# Reading a nanobody interface on a bacterial DUF1353 protein

The surface this nanobody covered on its target, a bacterial DUF1353 domain-containing protein, was made of a loop, the strands beside it and a neighboring patch at the end of a helix. All structures here were modeled, and the effects on binding are estimates that have not been checked by experiment.

Target sequence: MKCFFYKKLHNHEYKLPRDYSILISIRPKTNIKTLHILLDTKGQLKIKKGFIWDGPSAPAIDTVDFMRGSLVHDALYKLIRDGHLKKTARKKADRILQRICLEDGMPKIRAFLVYYGLRLFGGFAV

Starting nanobody (VHH, 124 residues): EVQLVESGGGVVQPGGSLRLSCAASGFTFSDYDMYWYRQAAGIERELIAAINKRGATEYVDSVKGRFTISRDNSENTMYLQMNSLRAEDTGLYYCARFDPNKPPTDFWEENASWGQGTLVTVSS

Structure prediction before any mutation:
Amino acid sequence: MKCFFYKKLHNHEYKLPRDYSILISIRPKTNIKTLHILLDTKGQLKIKKGFIWDGPSAPAIDTVDFMRGSLVHDALYKLIRDGHLKKTARKKADRILQRICLEDGMPKIRAFLVYYGLRLFGGFAV
Amino acid sequence: EVQLVESGGGVVQPGGSLRLSCAASGFTFSDYDMYWYRQAAGIERELIAAINKRGATEYVDSVKGRFTISRDNSENTMYLQMNSLRAEDTGLYYCARFDPNKPPTDFWEENASWGQGTLVTVSS
Repeated sequence: MKCFFYKKLHNHEYKLPRDYSILISIRPKTNIKTLHILLDTKGQLKIKKGFIWDGPSAPAIDTVDFMRGSLVHDALYKLIRDGHLKKTARKKADRILQRICLEDGMPKIRAFLVYYGLRLFGGFAV
Repeated sequence: EVQLVESGGGVVQPGGSLRLSCAASGFTFSDYDMYWYRQAAGIERELIAAINKRGATEYVDSVKGRFTISRDNSENTMYLQMNSLRAEDTGLYYCARFDPNKPPTDFWEENASWGQGTLVTVSS
């Protein structure tokens, strides 16, 4: 089983202690590079150590099965917020979070509620 | 051809300020994300600030709140306003343009076009 590492900070903030990479279904037309996030046209996402993100929000509790997904989701929402991805990418980002949470052992009903909570309220975060 | 020319470096006392400029030519400046890097003697070049084509900015923690990146697309120029300078800010400062048609392999600058750099020395 592959371990995912994170460092808890204050007030539901977390810090990435080492670089993290994952292949995702968002494939931009041109390669994206920011200070902490790389996303190539094949969907390879890299997040740099030192990236700080908020833990899960409502209806969430900060749980181990949610942490990896929340990292990836926050990185993608930041790309949307900063205009590197179109706002229409938000649905795929929410699906990616759900998939990662299921992979990490989140019960199906809870992962469903997380996804639909983001569909209803996540638009305010972009 | 892409050309980037940094200027505005110099010698300044701790607590002082400098404003760096990066004059760009050979490409449509407004279409590109732009970056500031610095390199202290004997260490690797580090990315310290970025501004995308929409004007969104990012900073590493060590400069956040002290440095401000900006761009003037009508002048094809990017700026770095550096306030509250410290001895550890001493180094060679480069501007860079990311080539979005080449996949990035890491956060370091393999796929960037570079200027020649401008030297900033912070000493008492």

Numbering runs sequentially along each chain, with no antibody scheme, and every mutation is in the binder. At the start, CDR3 lay against target loop N31 to H36 and the adjacent strands, while CDR2 reached target K78 and D82 to H84. Each mutant was made from the working design, meaning the best one up to that point.

## The target loop and its neighboring strands

Versus the starting design, K102P was predicted to bind far worse. The backbone of binder K102 had hydrogen-bonded to target N31, and the mutant had no reliable pose. Proline lacks an amide hydrogen and restricts the backbone, either of which could have disturbed this part of CDR3.

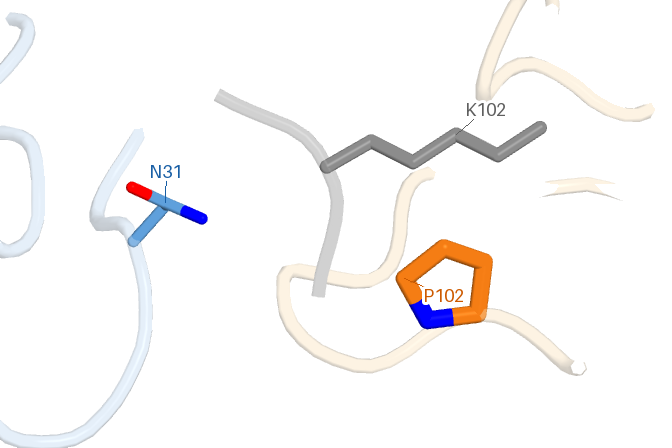
K102P beside target N31, with the old side chain in gray, the new one in orange and target residues in blue. These views use one predicted model apiece and draw its polar contacts as dashes; the description keeps to bonds found in a majority of the models.

In terms of predicted binding, Y35H+F98M was a step backward. Binder Y35 had hydrogen-bonded to the backbone of target K33, and binder F98 had rested against target N31 and K33. The new contacts were uncertain. Histidine has a shorter reach than tyrosine and methionine lacks a flat ring, so either might have loosened the fit.

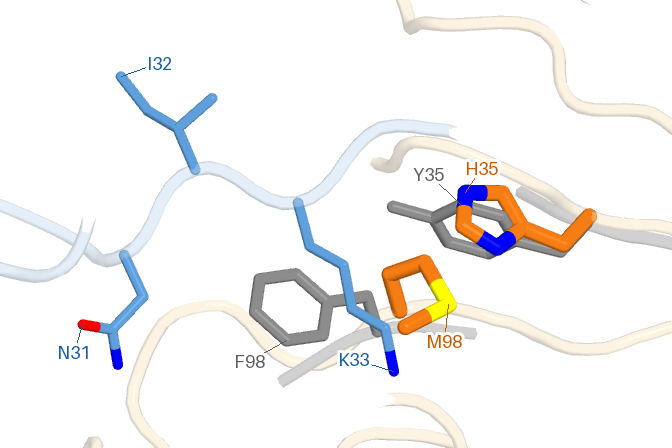
Y35H+F98M near target N31, I32 and K33.

The P100L+F107T mutant was expected to bind far less tightly than the working design, and could not be placed with confidence. Binder P100 had made backbone hydrogen bonds with target N31, while binder F107 had covered target L35 to L38, I47 and K48. A small threonine may have left that patch bare, though the leucine could also have contributed.

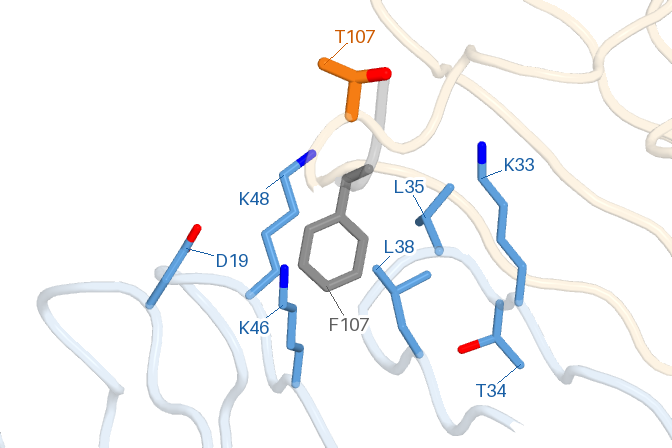
F107T among target K33, L35, L38, K46 and K48.

With N52K+P100T+N101L+F107E, predicted binding fell far below that of the working design, still the starting sequence. Besides changing P100 and F107, this removed binder N52, which had hydrogen-bonded to target H84 and the D82 backbone. Binder N101 had only grazed the target loop. With no dependable pose, the loss could not be pinned on any one mutation.

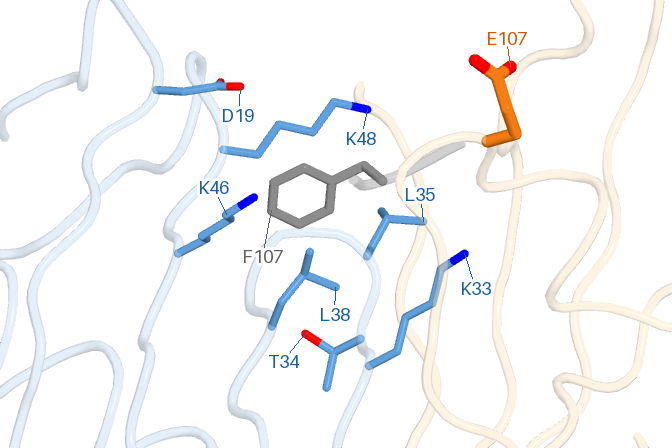
F107E with target D19, K33, L38, K46 and K48.

Compared with the working design, F29I+E109S bound better in the model, and both mutations were carried forward. Binder position 29 had no steady target contact before or after. Binder position 109 traded a salt bridge with target K33 for a backbone hydrogen bond to it. Elsewhere, binder P104 settled against target K33, and binder D106 no longer sat close to the like charge of target D19. A small CDR3 adjustment may have helped, but neither mutation was tried alone.

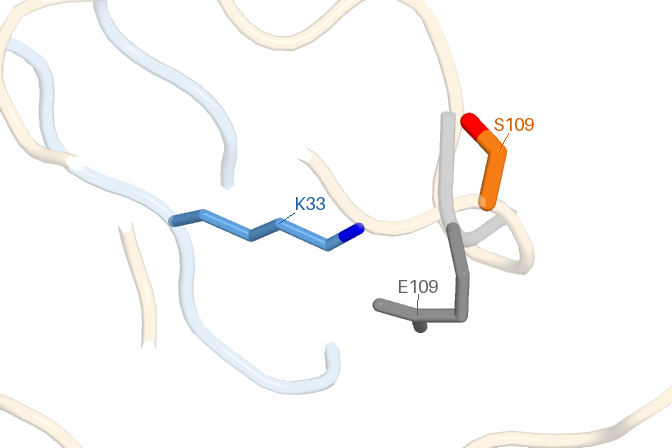
E109S next to target K33.

## The helix end and the strand patch

For predicted binding, D33N+N52Y+E58N+T105W was a large step backward. Binder N52 had held target D82 and H84, and binder E58 had touched target L35 and hydrogen-bonded to its backbone. Binder D33 and T105 had made only glancing contact. No trustworthy pose emerged, leaving lost hydrogen bonds and added bulk as possible causes.

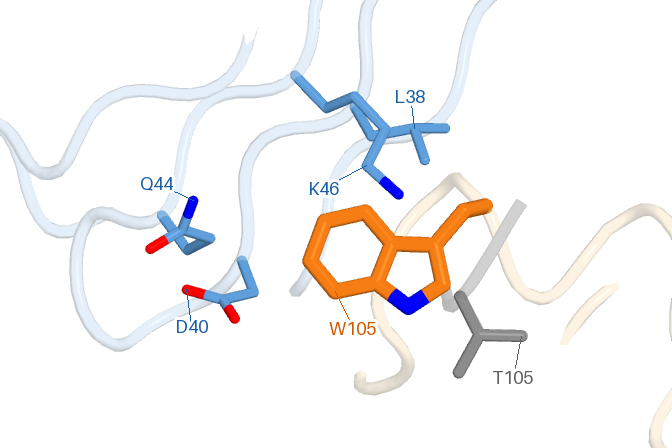
T105W near target L38, D40, Q44 and K46.

The K102N+F107H mutant was predicted to hold the target far less tightly, and its placement was uncertain. Binder K102 had bonded to target N31 through its backbone, which asparagine could in principle also do. Binder F107 had lain across target L35 to L38 and K46 to K48, where the more polar histidine may have been a poor substitute.

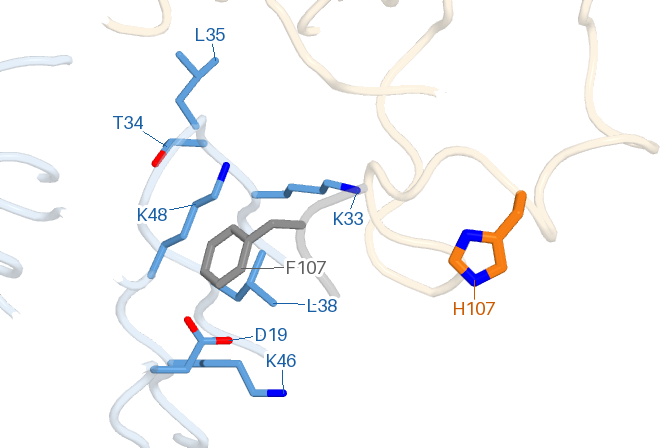
F107H among target L35, L38, K46 and K48.

With A56V, the binder ranked above the working design in predicted binding, and the valine was kept. Both the old and new side chains at this CDR2 position rested against target D82. The contact partner stayed the same, so my inference is that valine's extra methyl groups filled the space at the helix end more snugly.

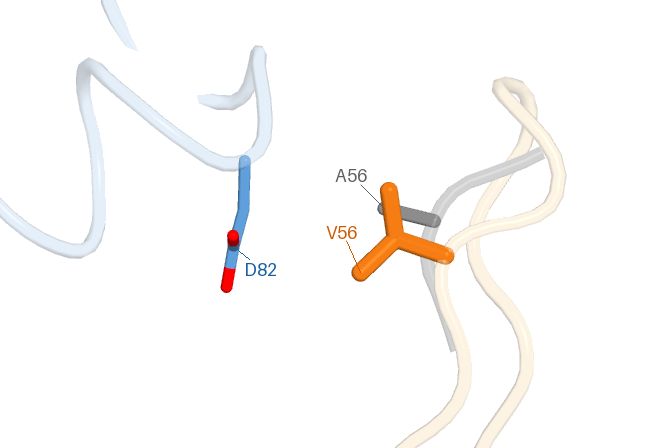
A56V against target D82.

Versus the updated working design, T105V+F107K was computed to bind far worse, with no convincing pose. The backbone of binder T105 had hydrogen-bonded to target K46, and binder F107 had covered the strand patch. Lysine would bring a positive charge near target K46 and K48, a plausible source of repulsion.

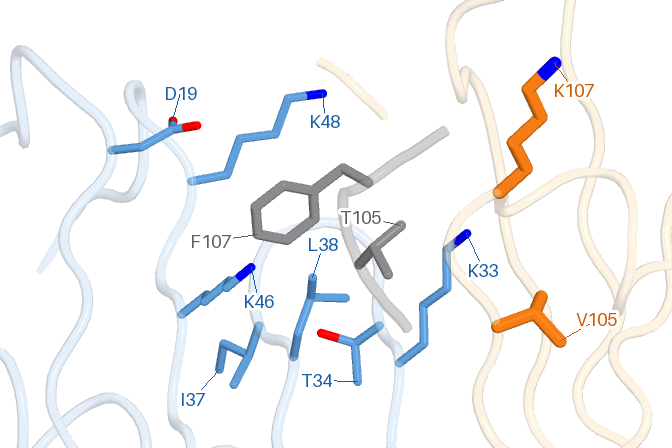
T105V+F107K with target K33, I37, L38, K46 and K48.

In modeled binding, D33Y+F107Y was a major setback. Binder D33 had only brushed target K33 and H84, whereas binder F107 had been extensively packed. The new contacts could not be established. Keeping an aromatic ring at 107 was not enough in this pair, perhaps because of the added hydroxyl or the bulk at binder position 33.

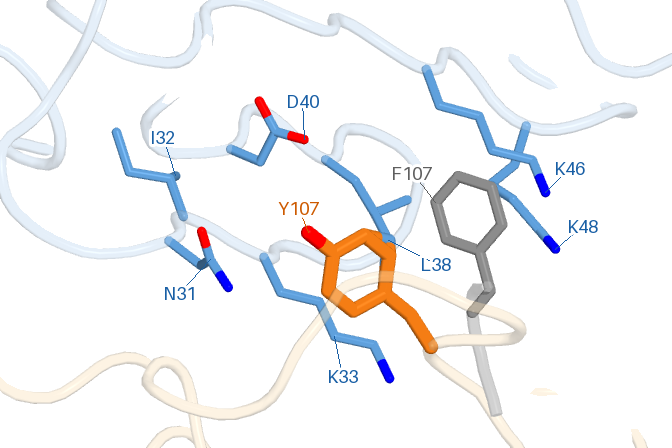
F107Y near target N31, K33, L38, K46 and K48.

## CDR3 around target N31 and K33

The N101T+S109E mutant was predicted to bind about as tightly as the working design and was not adopted. Binder position 101 skimmed target N31 either way. Binder S109 had only light contact with target K33 in this working design. The restored glutamate made a backbone hydrogen bond to that lysine, while binder D106 again approached target D19. These effects may have canceled, and serine did not appear essential.

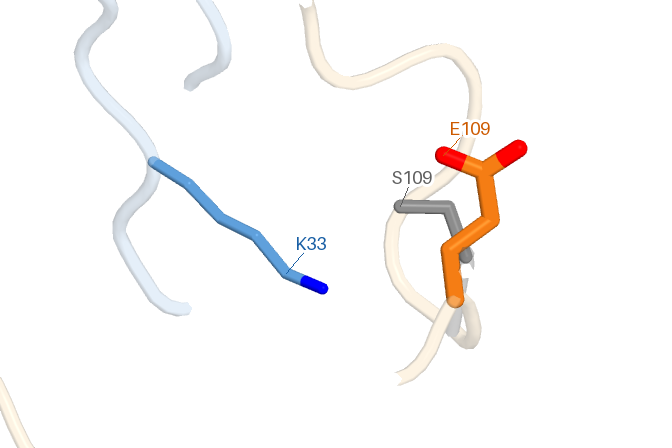
S109E beside target K33.

With Y59P+F98R+K102E+S109N, expected binding dropped far below the working design's. Binder F98 had lain against target N31, I32 and K33, and the binder K102 backbone had bonded to target N31. Binder Y59 and S109 had been marginal contacts. The mutant had no reliable pose, but arginine beside target K33 or a proline distorting the CDR2 backbone could each have hurt.

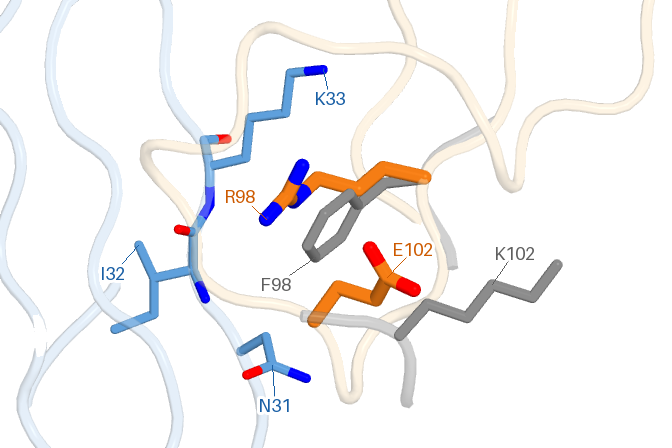
F98R+K102E near target N31, I32 and K33.

Against the working design, T57R+T105V+F107E+A112D was predicted to bind better, and all four mutations were carried forward. Binder positions 57 and 112 had no steady target contact before or after. Binder position 105 exchanged its backbone bond to target K46 for packing against target N31. Binder E107 gave up the phenylalanine's broad contacts and merely grazed target L38.

Its neighbors took over. The binder D106 backbone now bonded to target K46, and binder W108 gripped target K33 and covered much of the patch F107 had occupied. CDR3 had apparently rearranged to put a different aromatic ring there. Since F107E and T105V had each appeared in a poorly ranked mutant, the gain seemed to depend on their context.

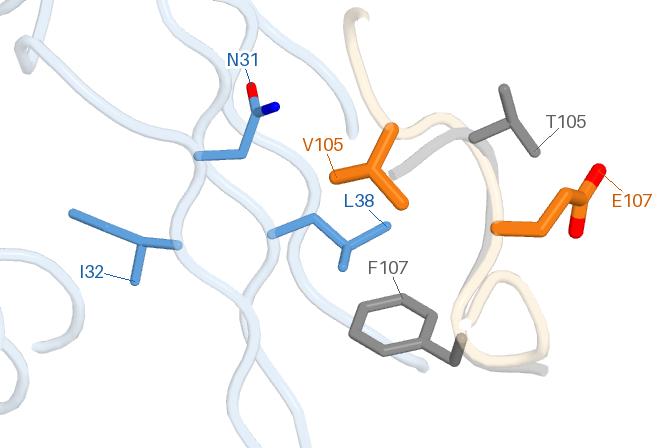
T105V+F107E with target N31, I32 and L38.

In terms of predicted binding, W108F+N111E was a large step back from this new working design. Binder W108 had contacted target K33, H36 to L38 and K46 to K48, and hydrogen-bonded to the backbone of target T34 and L35. Binder N111 had hydrogen-bonded to target K33. The mutant could not be positioned reliably. Phenylalanine is smaller and lacks the indole NH, which may have mattered alongside the change at 111.

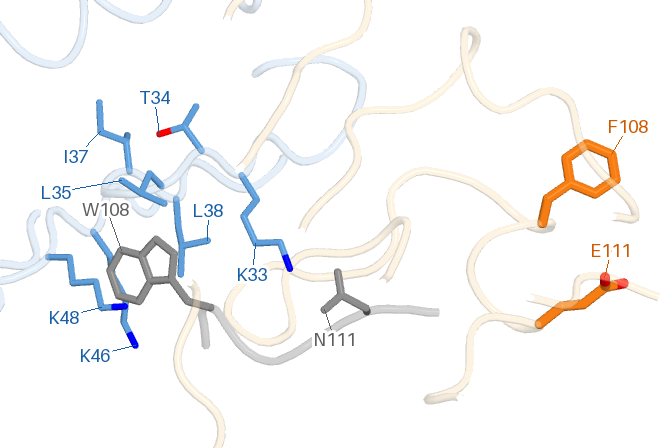
W108F+N111E among target K33, T34, L35, L38, K46 and K48.

Taken alone, W108V was expected to bind far less tightly. The valine made no steady target contact and the pose shifted, separating binder V105 from target N31 and breaking the backbone bonds from binder D106 and E110 to target K46 and K33, respectively. This single mutation suggested that the tryptophan anchored the surrounding loop.

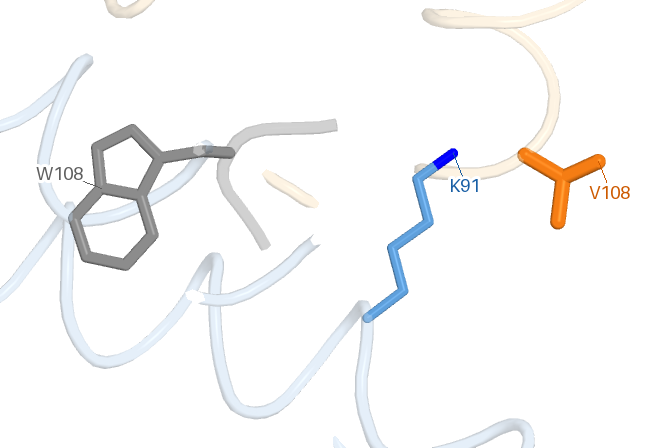
W108V shown with target K91.

With P100D, the binder ranked alongside the working design in predicted binding, so proline stayed. Aspartate preserved the backbone bonds to target N31 and the contact with target T30, while adding a hydrogen bond to T30 and packing against N31. Those additions brought no clear gain, possibly because desolvating a charge or losing proline's rigidity offset them.

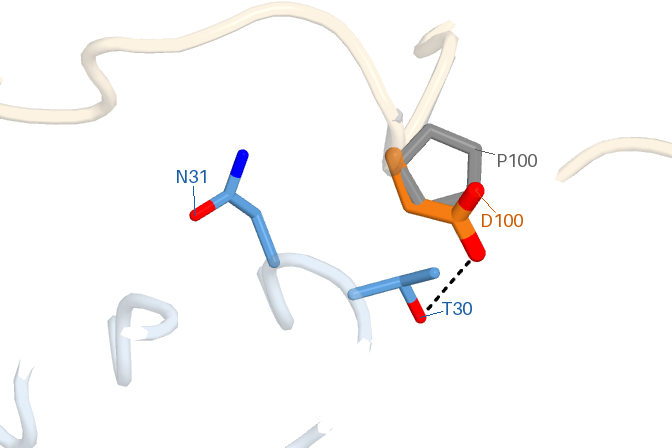
P100D beside target T30 and N31.

## The interface as a whole

The best design overall carried F29I+A56V+T57R+T105V+F107E+E109S+A112D. It was predicted to bind far better than the start, with a confidently modeled interface.

Final sequence: EVQLVESGGGVVQPGGSLRLSCAASGFTISDYDMYWYRQAAGIERELIAAINKRGVREYVDSVKGRFTISRDNSENTMYLQMNSLRAEDTGLYYCARFDPNKPPVDEWSENDSWGQGTLVTVSS

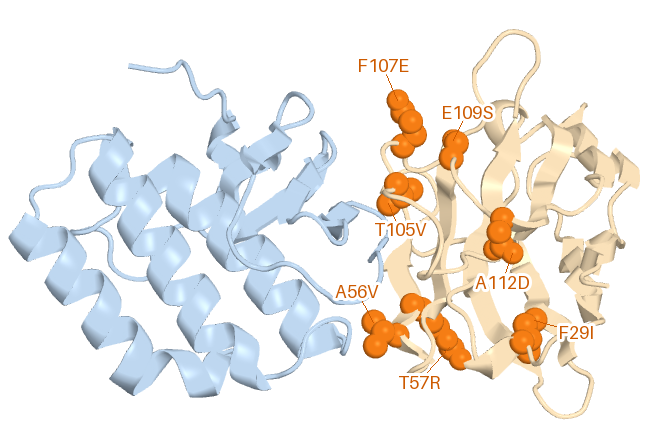
The final complex, with the target in pale blue, the binder in pale orange and side chains that differ from the start as orange spheres.

The predictions favored a large aromatic side chain over target H36 to L38 and K46 to K48, supplied first by binder F107 and finally by W108. Along target N31 to K33, the favored design combined CDR3 backbone hydrogen bonds with the rings of binder Y35, Y37 and F98 and the amide of N111. Toward the helix end, it used a small branched hydrophobe at binder 56, hydrogen bonds from binder N52 and a salt bridge from binder E58 to target K78. Binder L47 and V60 provided nonpolar contact with target L35. Of these side chains, only V56 and W108 were supported by single mutations.

The models disfavored shrinking the aromatic anchor, or making it polar, without another ring taking its place. They also disfavored proline at binder 102 and, less conclusively, combinations that put positive charges beside the target's lysines.